The target is the flavoprotein alpha-component of sulfite reductase [NADPH] from Pseudoalteromonas, possibly a single domain of it, and the binder is a nanobody.

Target sequence: MKNLSIIVGSQMGSAEYVAEQIQEALVEHDIHATVHEHPVLSEIKDNAWLICTSTHGAGELPDNIQSFASDLAEVAQLTHLTYAVIGLGDSSYDQFNQAAKELDQHLASKGAVKLVDRLEVDAQSEELPEDIALAWLPQLLAKL

Starting nanobody sequence: EVQLVESGGGLVQAGGSLRLSCVASGITFPIEHIAWYRQPPGNERDWVATIHGDAKIQADSVKGRFTVSRDNAKNTLYLQMNSLEPEDTATYYCWDFDSRIWGQGTLVTVSS

Backbone model:
């Protein structure tokens, strides 16, 4: 049994729904996924993370993960951590997926090991965000 | 019981094309979530492409060259491989997400 923490950054519930769909899909795959809708760094014990976040404003983190990100900045190294990132954004804006890009870069700068390249989900797509994420999920499973 | 059977592999020259098939049985139709993987000789199995419902996604290394598709009437998943390169040499497998069943694989060899 592998454990995965899904860390959600969402203002309007879109990233939360994607995270919940992934959690549900993983039930039969020997992976216990915990969704953190109000993540507190000190409470997240798993060494494998999936960040699932939207972008607000002019490229800002959603309100619910701003303190998580600030706490993360204080950590010197994350060399035992493996991770992946899903960004939800809209390519009609200049700062497409900026929150996810910054978190991805930040984790890598602390020595965390990226399992797969960041998935960028675009609101301009005809497909629903959760369907795109689920189509992507087999790529992540191959590395977990 | 779910069974997946791949076919269409073989020897092809660089720049050539192949179409792989994966026929599914024992699954309630339609297949919603199914993928192609490949295992190069002496290497680990790598993800190639997935269909989930109508959503399709391919690995960057094959994007623009490989196309995944599905024919629900035939219970068949396809992988159209174009502009093949020697690096594409591998045994190709299909995999059903829900049942976690693998096919037996079909070998693709791309010669230079």
């Amino acid at each position: 049994m592998k454990n995965l923490s899904i860390i959600v950054g969402s203002q309007m519930g879109s990233a939360e729904y994607v995270a919940e769909q992934i959690q549900e899909a993983l039930v039969e795959h020997d992976i216990h996924a915990t969704v953190h809708e109000h993540p507190v760094l000190s409470e997240i014990k798993d060494n494998a993370w999936l960040i699932c976040t939207s972008t607000h404003g002019a490229g800002e983190l959603p309100d619910n993960i701003q303190s998580f990100a600030s706490d993360l900045a204080e950590v010197a190294q994350l060399t035992h951590l493996t991770y992946a990132v899903i960004g939800l954004g809209d390519s009609s804006y200049d700062q497409f997926n900026q929150a996810a890009k910054e978190l991805d870069q930040h984790l890598a700068s602390k020595g965390a090991v990226k399992l797969v390249d960041r998935l960028e989900v675009d609101a301009q797509s005809e497909e629903l965000p959760e369907d795109i994420a689920l189509a992507w999920l087999p790529q992540l499973l191959a590395k977990l | 019981e779910v069974q997946l059977v791949e076919s269409g592999g073989g020897l092809v020259q660089a720049g050539g094309s192949l179409r792989l098939s994966c026929v599914a049985s024992g699954i309630t139709f339609p297949i919603e979530h199914i993928a192609w993987y490949r295992q190069p000789p002496g290497n680990e199995r790598d993800w190639v492409a997935t269909i989930h419902g109508d959503a399709k996604i391919q690995a960057d290394s094959v994007k623009g060259r490989f196309t995944v598709s599905r024919d629900n009437a035939k219970n068949t998943l396809y992988l159209q491989m174009n502009s093949l390169e020697p690096e594409d040499t591998a045994t190709y497998y299909c995999w059903d997400f829900d049942s976690r069943i693998w096919g037996q694989g079909t070998l693709v060899t791309v010669s230079s």

The structures and outcomes described here were all computed with a structural model; they are plausible, but no experiment has checked them. Residues are numbered sequentially along each chain as shown.

Round 1 began from the starting nanobody, the first current lead, and placed asparagine in place of Ala55. Ala55 sits in CDR2, where its small methyl group packed against the target's Glu127 and Asp131. The mutation was strongly disfavored by the calculation, and the lead stayed as it was. With Asn55 the model no longer settled on a credible placement of the nanobody, so there were no new contacts to read. Asparagine is larger and more polar than alanine, which may matter in this spot, but the contacts alone do not explain so large a drop.

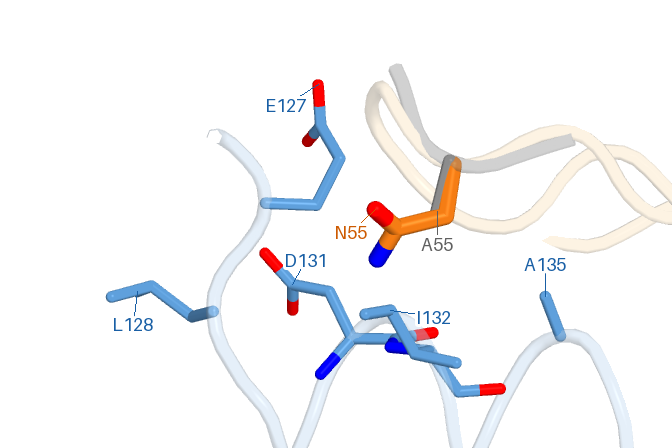
Asparagine in place of Ala55, laid onto the earlier design's pose, near target residues Glu127, Asp131, Ile132 and Ala135; the old side chain is gray, the new one orange and the target's residues blue. Throughout, dashed lines are the polar contacts of just the one model drawn; some don't hold up in repeat predictions, and the text doesn't count them.

Round 2 put histidine in place of Arg100, in CDR3. The arginine side chain hydrogen-bonded to the backbone of the target's Glu28, packed on His29 and formed a salt bridge with Asp30. Predicted binding was reduced, though the nanobody was still placed with confidence, and the lead was unchanged. His100 kept the hydrogen bond to Glu28 and packed on both Glu28 and His29, but the salt bridge with Asp30 was gone. Histidine is mostly uncharged at neutral pH, so the loss of a firm positive charge beside an acidic residue is the likely reason.

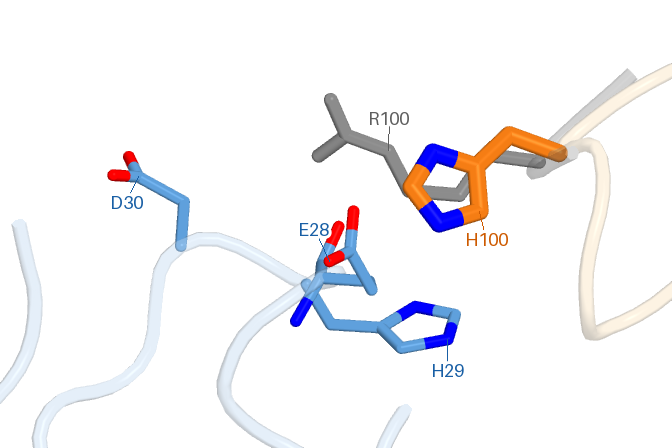
Histidine in place of Arg100, with target residues Glu28, His29 and Asp30.

Round 3 combined two mutations: glutamate in place of Ala55 and tyrosine in place of Arg100. As before, Ala55 lay against Glu127 and Asp131, while Arg100 reached Glu28, His29 and Asp30. The modelled interface deteriorated severely, and the lead was kept. No trustworthy pose emerged for the pair. Glu55 would bring a negative charge toward two acidic target residues, and Tyr100 would give up the positive charge facing Asp30. Either could plausibly hurt, and this round cannot separate them.

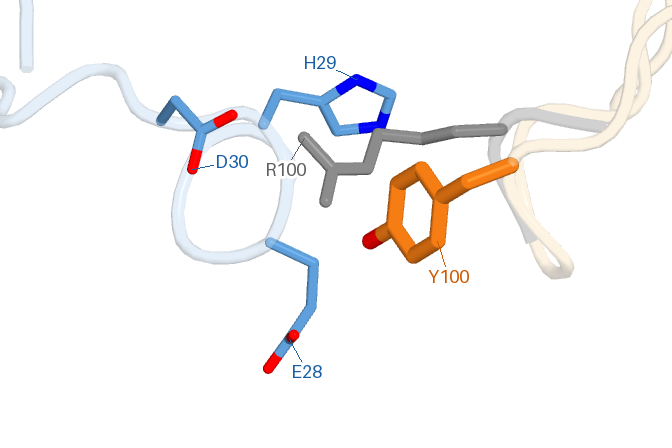
Tyrosine in place of Arg100, laid onto the earlier design's pose, with target residues Glu28, His29 and Asp30.

Round 4 also made two changes, with proline in place of Ile57 and lysine in place of Arg100. Ile57, in CDR2, packed on the target's Ala135 and Trp136; Arg100 had the same contacts as before. The calculation disfavored the pair by a wide margin, so the lead did not move. Again the model could not place the nanobody reliably. Lysine keeps the positive charge, so charge loss cannot be the explanation here. Proline's rigid backbone may have disturbed CDR2, but the two effects remain tangled.

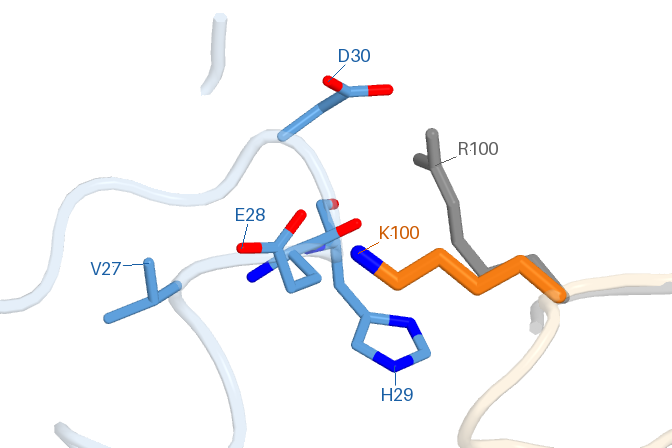
Lysine in place of Arg100, laid onto the earlier design's pose, with target residues Glu28, His29 and Asp30.

Round 5 placed isoleucine in place of His33, in CDR1. The histidine side chain hydrogen-bonded to the backbone of the target's Leu134 and also packed on that residue. Predicted binding was improved, and the design with Ile33 became the current lead. Ile33 packed on Pro138 instead. The gain came despite losses: the hydrogen bond to Leu134 disappeared, as did the packing of the binder's Trp47 on Pro138 and the hydrogen bond from Arg100 to Glu28. A greasy side chain probably suits this nonpolar surface better than a polar ring, though the contact changes by themselves do not make the case.

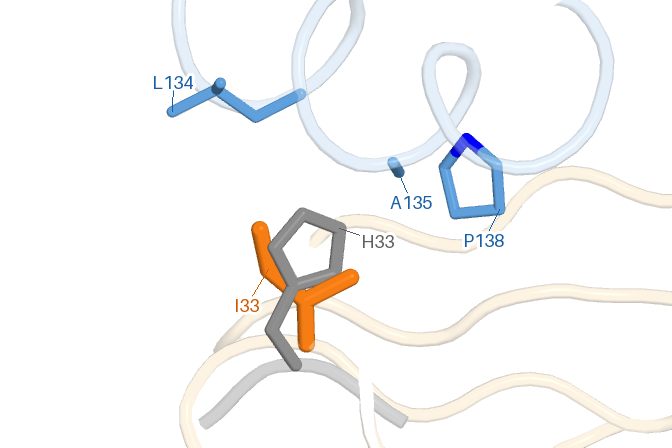
Isoleucine in place of His33, with target residues Leu134, Ala135 and Pro138.

Round 6 tested methionine in place of Phe97, in CDR3. The phenylalanine ring packed among the target's Ala25, His29, Leu137 and Leu141, while the residue's own backbone hydrogen-bonded to His29. This mutation was heavily disfavored by the calculation, leaving the Ile33 design in the lead. The model lost its confident placement. Methionine is also hydrophobic, so greasiness alone seems insufficient; its flexible chain may be a poor substitute for a flat, rigid ring.

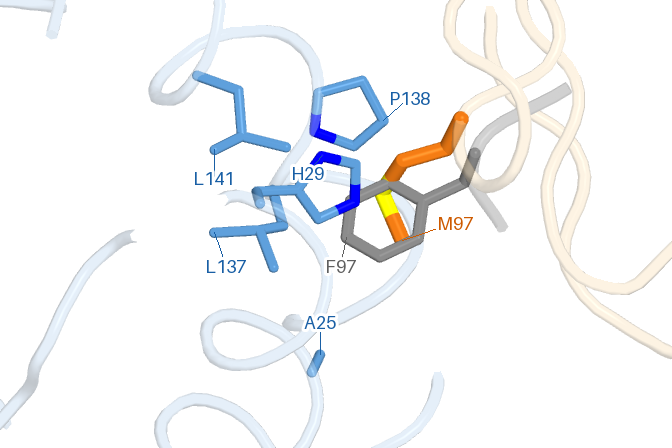
Methionine in place of Phe97, with target residues Ala25, His29, Leu137 and Leu141.

Round 7 returned to that residue with asparagine in place of Phe97, which still had the same nonpolar neighbors and backbone hydrogen bond. The modelled interface collapsed, and the lead carried on unchanged. No dependable pose was found. Asparagine is both smaller and polar, so it would be expected to fill this largely greasy site poorly.

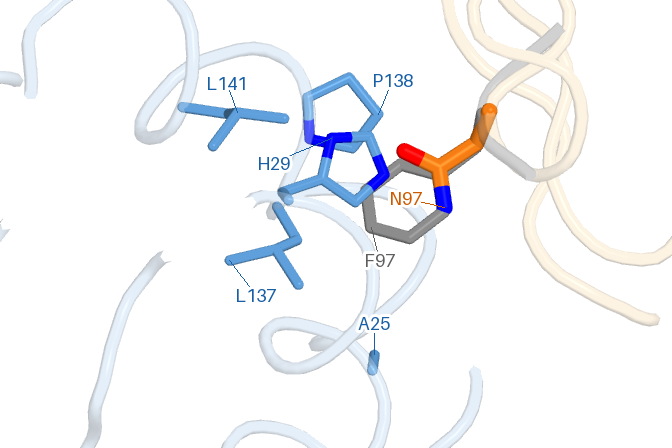
Asparagine in place of Phe97, laid onto the earlier design's pose, with target residues Ala25, His29, Leu137 and Leu141.

Round 8 moved to CDR2, with isoleucine in place of Thr50. The threonine side chain hydrogen-bonded to the backbone of the target's Ala135 and packed on Ala135 and Pro138. Predicted binding was greatly reduced, and the lead held. The nanobody could not be placed with confidence. Isoleucine can offer greasy contact but has no hydroxyl, so the lost hydrogen bond to Ala135 is the likeliest cause.

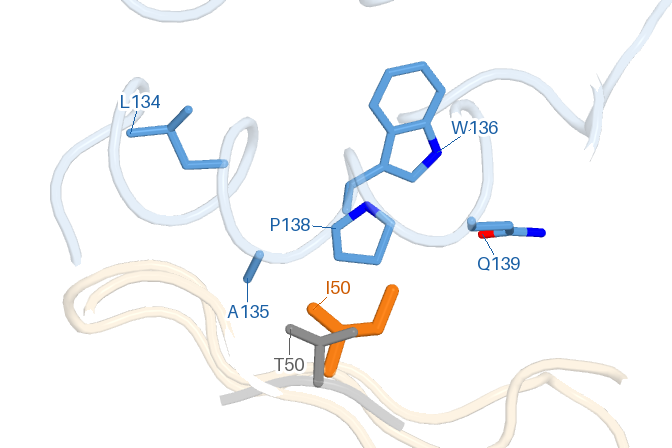
Isoleucine in place of Thr50, laid onto the earlier design's pose, with target residues Ala135, Trp136 and Pro138.

Round 9 made the most conservative exchange at Phe97: tyrosine, which retains the ring and adds a hydroxyl. The old residue's surroundings were still Ala25, His29, Leu137 and Leu141. Even so, the calculation disfavored it strongly, and the lead was retained. The model offered no reliable pose. The added polar group may be unwelcome among these mostly nonpolar side chains, or there may simply be no room for it.

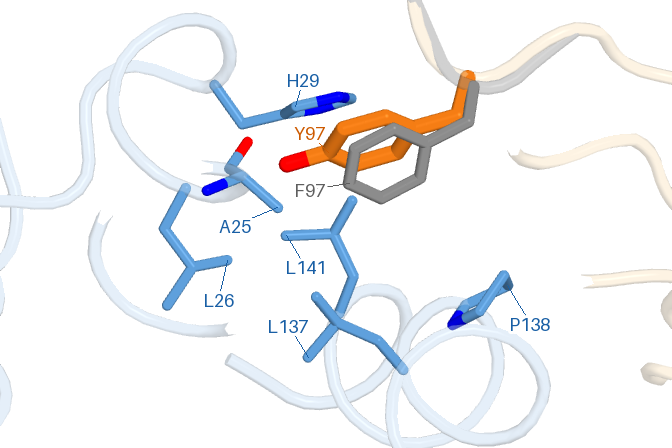
Tyrosine in place of Phe97, laid onto the earlier design's pose, with target residues Ala25, His29, Leu137 and Leu141.

Round 10 changed two neighbors in CDR2: serine in place of Asp54 and valine in place of Ala55. Asp54 lay near the target's Glu127, a pairing of like charges, and Ala55 packed on Glu127 and Asp131. The modelled interface improved, and this double mutant became the current lead. Ser54 hydrogen-bonded to Glu127, while Val55 kept its predecessor's contacts and added Ile132 and Ala135. Elsewhere, the binder's Asp46 gained a salt bridge with Lys143, Arg100 regained its hydrogen bond to Glu28, and Asp98 no longer sat near Glu28; Thr50 lost its packing on Pro138. Removing a charge clash and adding greasy surface both fit the result, but the credit must be shared.

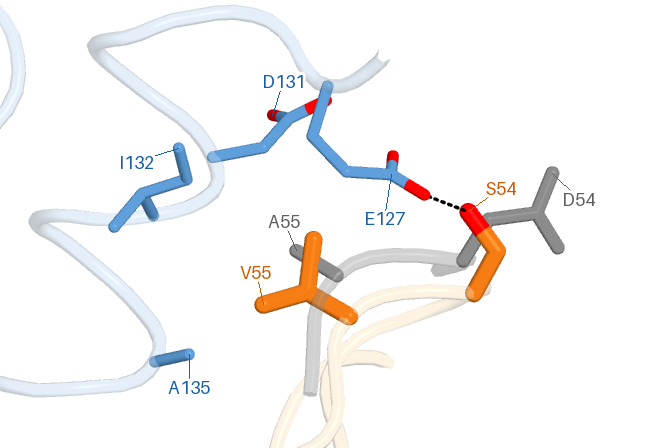
Serine in place of Asp54 and valine in place of Ala55, with target residues Glu127, Asp131, Ile132 and Ala135.

Round 11 tried methionine in place of Thr50, which in this lead hydrogen-bonded to the backbone of Ala135 and packed on that residue. Predicted binding fell sharply, and the lead was not replaced. No credible placement survived. Like isoleucine, methionine cannot replace the hydroxyl's hydrogen bond, and it is also longer.

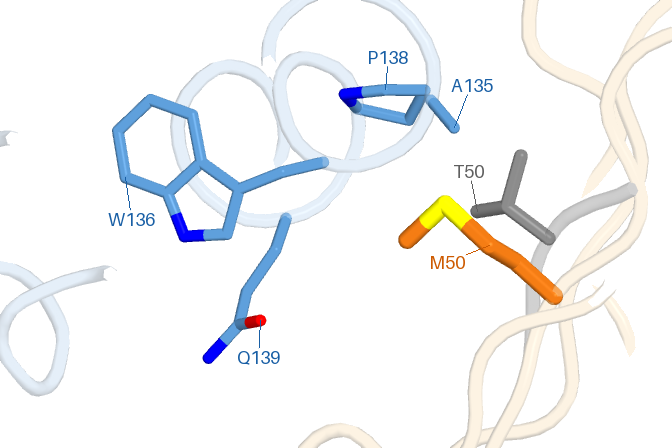
Methionine in place of Thr50, with target residues Ala135, Trp136 and Pro138.

Round 12 paired arginine in place of Val55 with glutamine in place of Phe97. Val55 packed on Glu127, Asp131, Ile132 and Ala135; Phe97 retained its nonpolar site and its backbone hydrogen bond to His29. The pair was disfavored by a large margin, so the lead stood. The model gave no confident pose to interpret. Arginine's charge might have been expected to suit the nearby acids, but glutamine puts a polar chain where the ring had been, and the round cannot say how much each contributed.

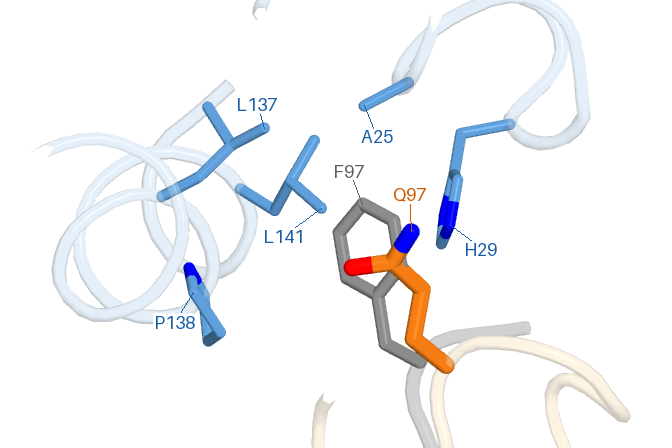
Glutamine in place of Phe97, laid onto the earlier design's pose, with target residues Ala25, His29, Leu137 and Leu141.

Round 13 repeated asparagine in place of Phe97, now in the lead carrying Ser54 and Val55. The phenylalanine's contacts were those seen before. The modelled interface again deteriorated drastically, and the lead remained. As in the earlier background, the placement was unreliable, so the CDR2 changes did not make this site any more tolerant of a small polar residue.

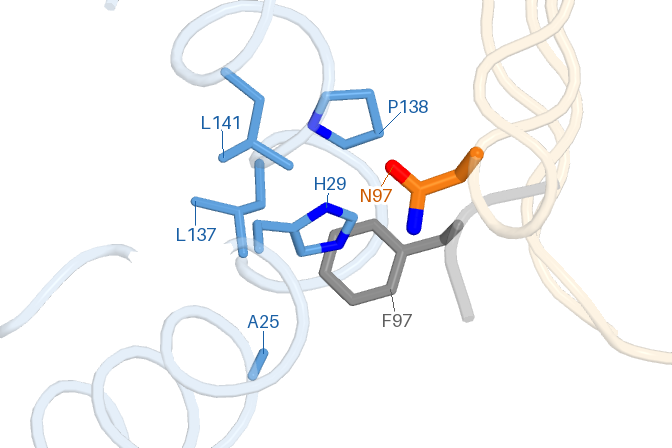
Asparagine in place of Phe97 in the later lead, with target residues Ala25, His29, Leu137 and Leu141.

Round 14 brought leucine in place of Thr50 together with arginine in place of Ile57. Thr50 held its hydrogen bond to the backbone of Ala135, and Ile57 packed on Ala135 and Trp136. The calculation came down firmly against the pair, and the lead was unaltered. No pose could be trusted. Leucine lacks the hydroxyl, and arginine places a charge where a greasy side chain had been; both are plausible faults, neither isolated.

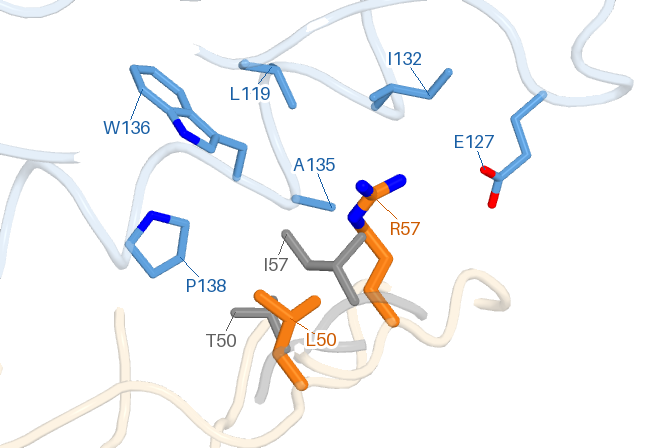
Leucine in place of Thr50 and arginine in place of Ile57, with target residues Ala135, Trp136, Ile132 and Pro138.

Round 15 joined tyrosine in place of Ser54 to threonine in place of Phe97. Ser54 hydrogen-bonded to Glu127, and Phe97 occupied its usual site. Predicted binding was much reduced, and the lead persisted. The nanobody's position became uncertain. Threonine is too small to replace the ring's bulk, which may be enough to explain the loss, but the much larger Tyr54 could also have contributed.

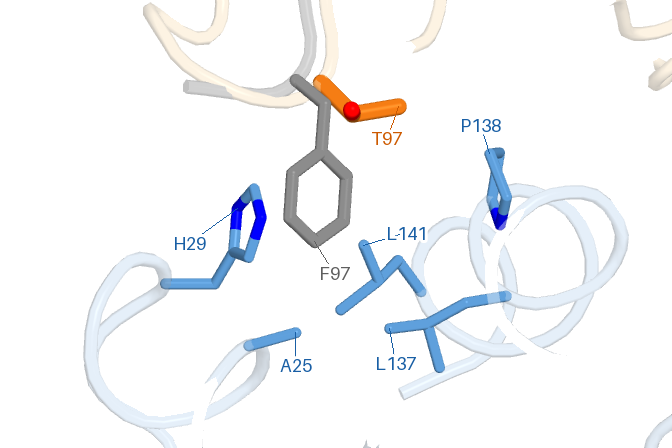
Threonine in place of Phe97, with target residues Ala25, His29, Leu137 and Leu141.

Round 16 set isoleucine in place of Ala35 and leucine in place of Phe97. Ala35, in CDR1, only grazed the target's Pro138, while Phe97 made its familiar contacts. The pair was strongly disfavored by the calculation, and the lead was kept. Once more there was no dependable pose. Leucine is greasy but lacks the aromatic ring, and Ile35 adds bulk close to Pro138; the result does not distinguish between them.

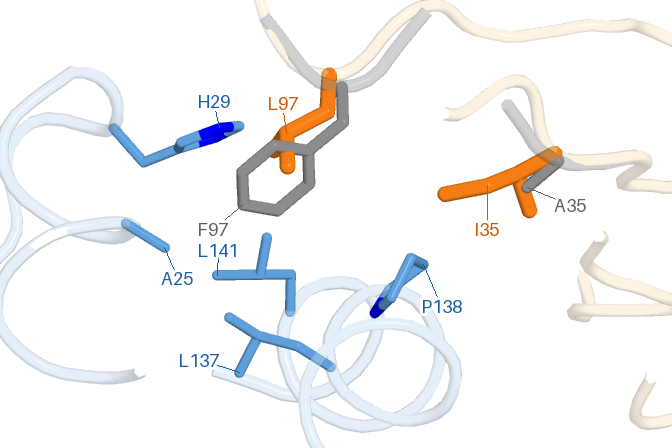
Isoleucine in place of Ala35 and leucine in place of Phe97, laid onto the earlier design's pose, with target residues Ala25, His29, Leu137, Pro138 and Leu141.

Round 17 combined leucine in place of Ile57 with leucine in place of Trp95. Ile57 packed on Ala135 and Trp136, and Trp95, in CDR3, packed on His29 and Pro138. The modelled interface improved, and the double mutant became the lead. Leu57 kept the contacts of Ile57, while Leu95 made only slight contact with His29. Around them, the binder's Ala35, Thr50 and Phe97 all gained packing on Pro138, although Ile33 lost its own and Arg100 lost its hydrogen bond to Glu28. Perhaps the smaller Leu95 let its neighbors settle closer to Pro138, but the two mutations were never separated.

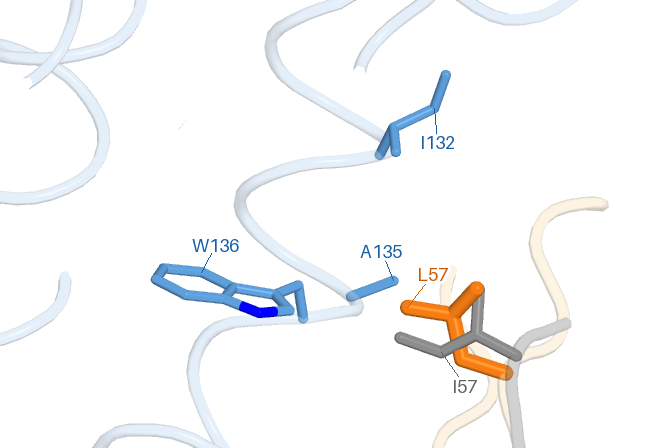
Leucine in place of Ile57, with target residues Ile132, Ala135 and Trp136.

The overall best was therefore the round 17 design, carrying Ile33, Ser54, Val55, Leu57 and Leu95. Its predicted binding was far better than the starting nanobody's, with a confidently modelled interface.

Final nanobody sequence: EVQLVESGGGLVQAGGSLRLSCVASGITFPIEIIAWYRQPPGNERDWVATIHGSVKLQADSVKGRFTVSRDNAKNTLYLQMNSLEPEDTATYYCLDFDSRIWGQGTLVTVSS

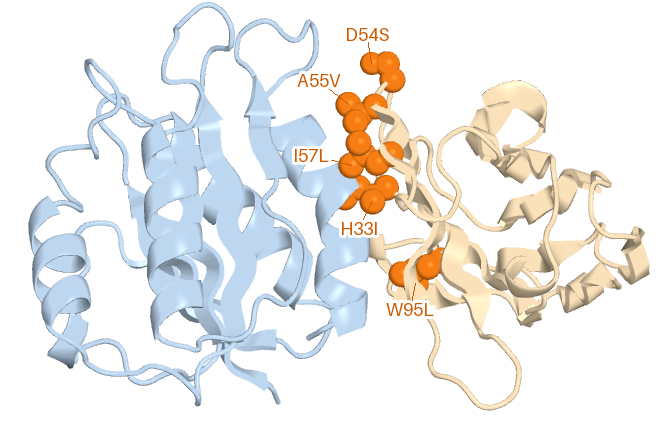
The whole final complex, with the target pale blue, the nanobody pale orange and the side chains that differ from the start shown as orange spheres.

Taken together, the predictions favor a binder that presents a snug, mostly greasy surface to the target's Ala135, Pro138, Leu137 and Leu141, edged with a few well-placed polar groups. Position 97 wants phenylalanine: methionine, asparagine and tyrosine each failed there alone, and glutamine, threonine and leucine failed in company. Position 50 wants threonine, whose side chain can both hydrogen-bond to the backbone of Ala135 and pack; isoleucine and methionine failed alone, and leucine failed in a pair. Position 33 favors isoleucine over histidine.

At position 100, arginine suits Asp30; histidine was worse, while lysine and tyrosine were tested only alongside other changes. Near Glu127 and Asp131, the predictions favor Ser54 with Val55, a combination that removes a negative charge and adds modest greasy bulk. Asparagine at 55 is best avoided, and extra acidic groups there look risky. Position 57 accepts isoleucine or leucine against Ala135 and Trp136, whereas proline and arginine appeared only in failed pairs. Leucine at 95 was favored together with Leu57, so its own share is unknown. The binder's Asp46 can pair with Lys143, but its Asp60 still lies near the target's Asp117, a like-charge contact that no round tested.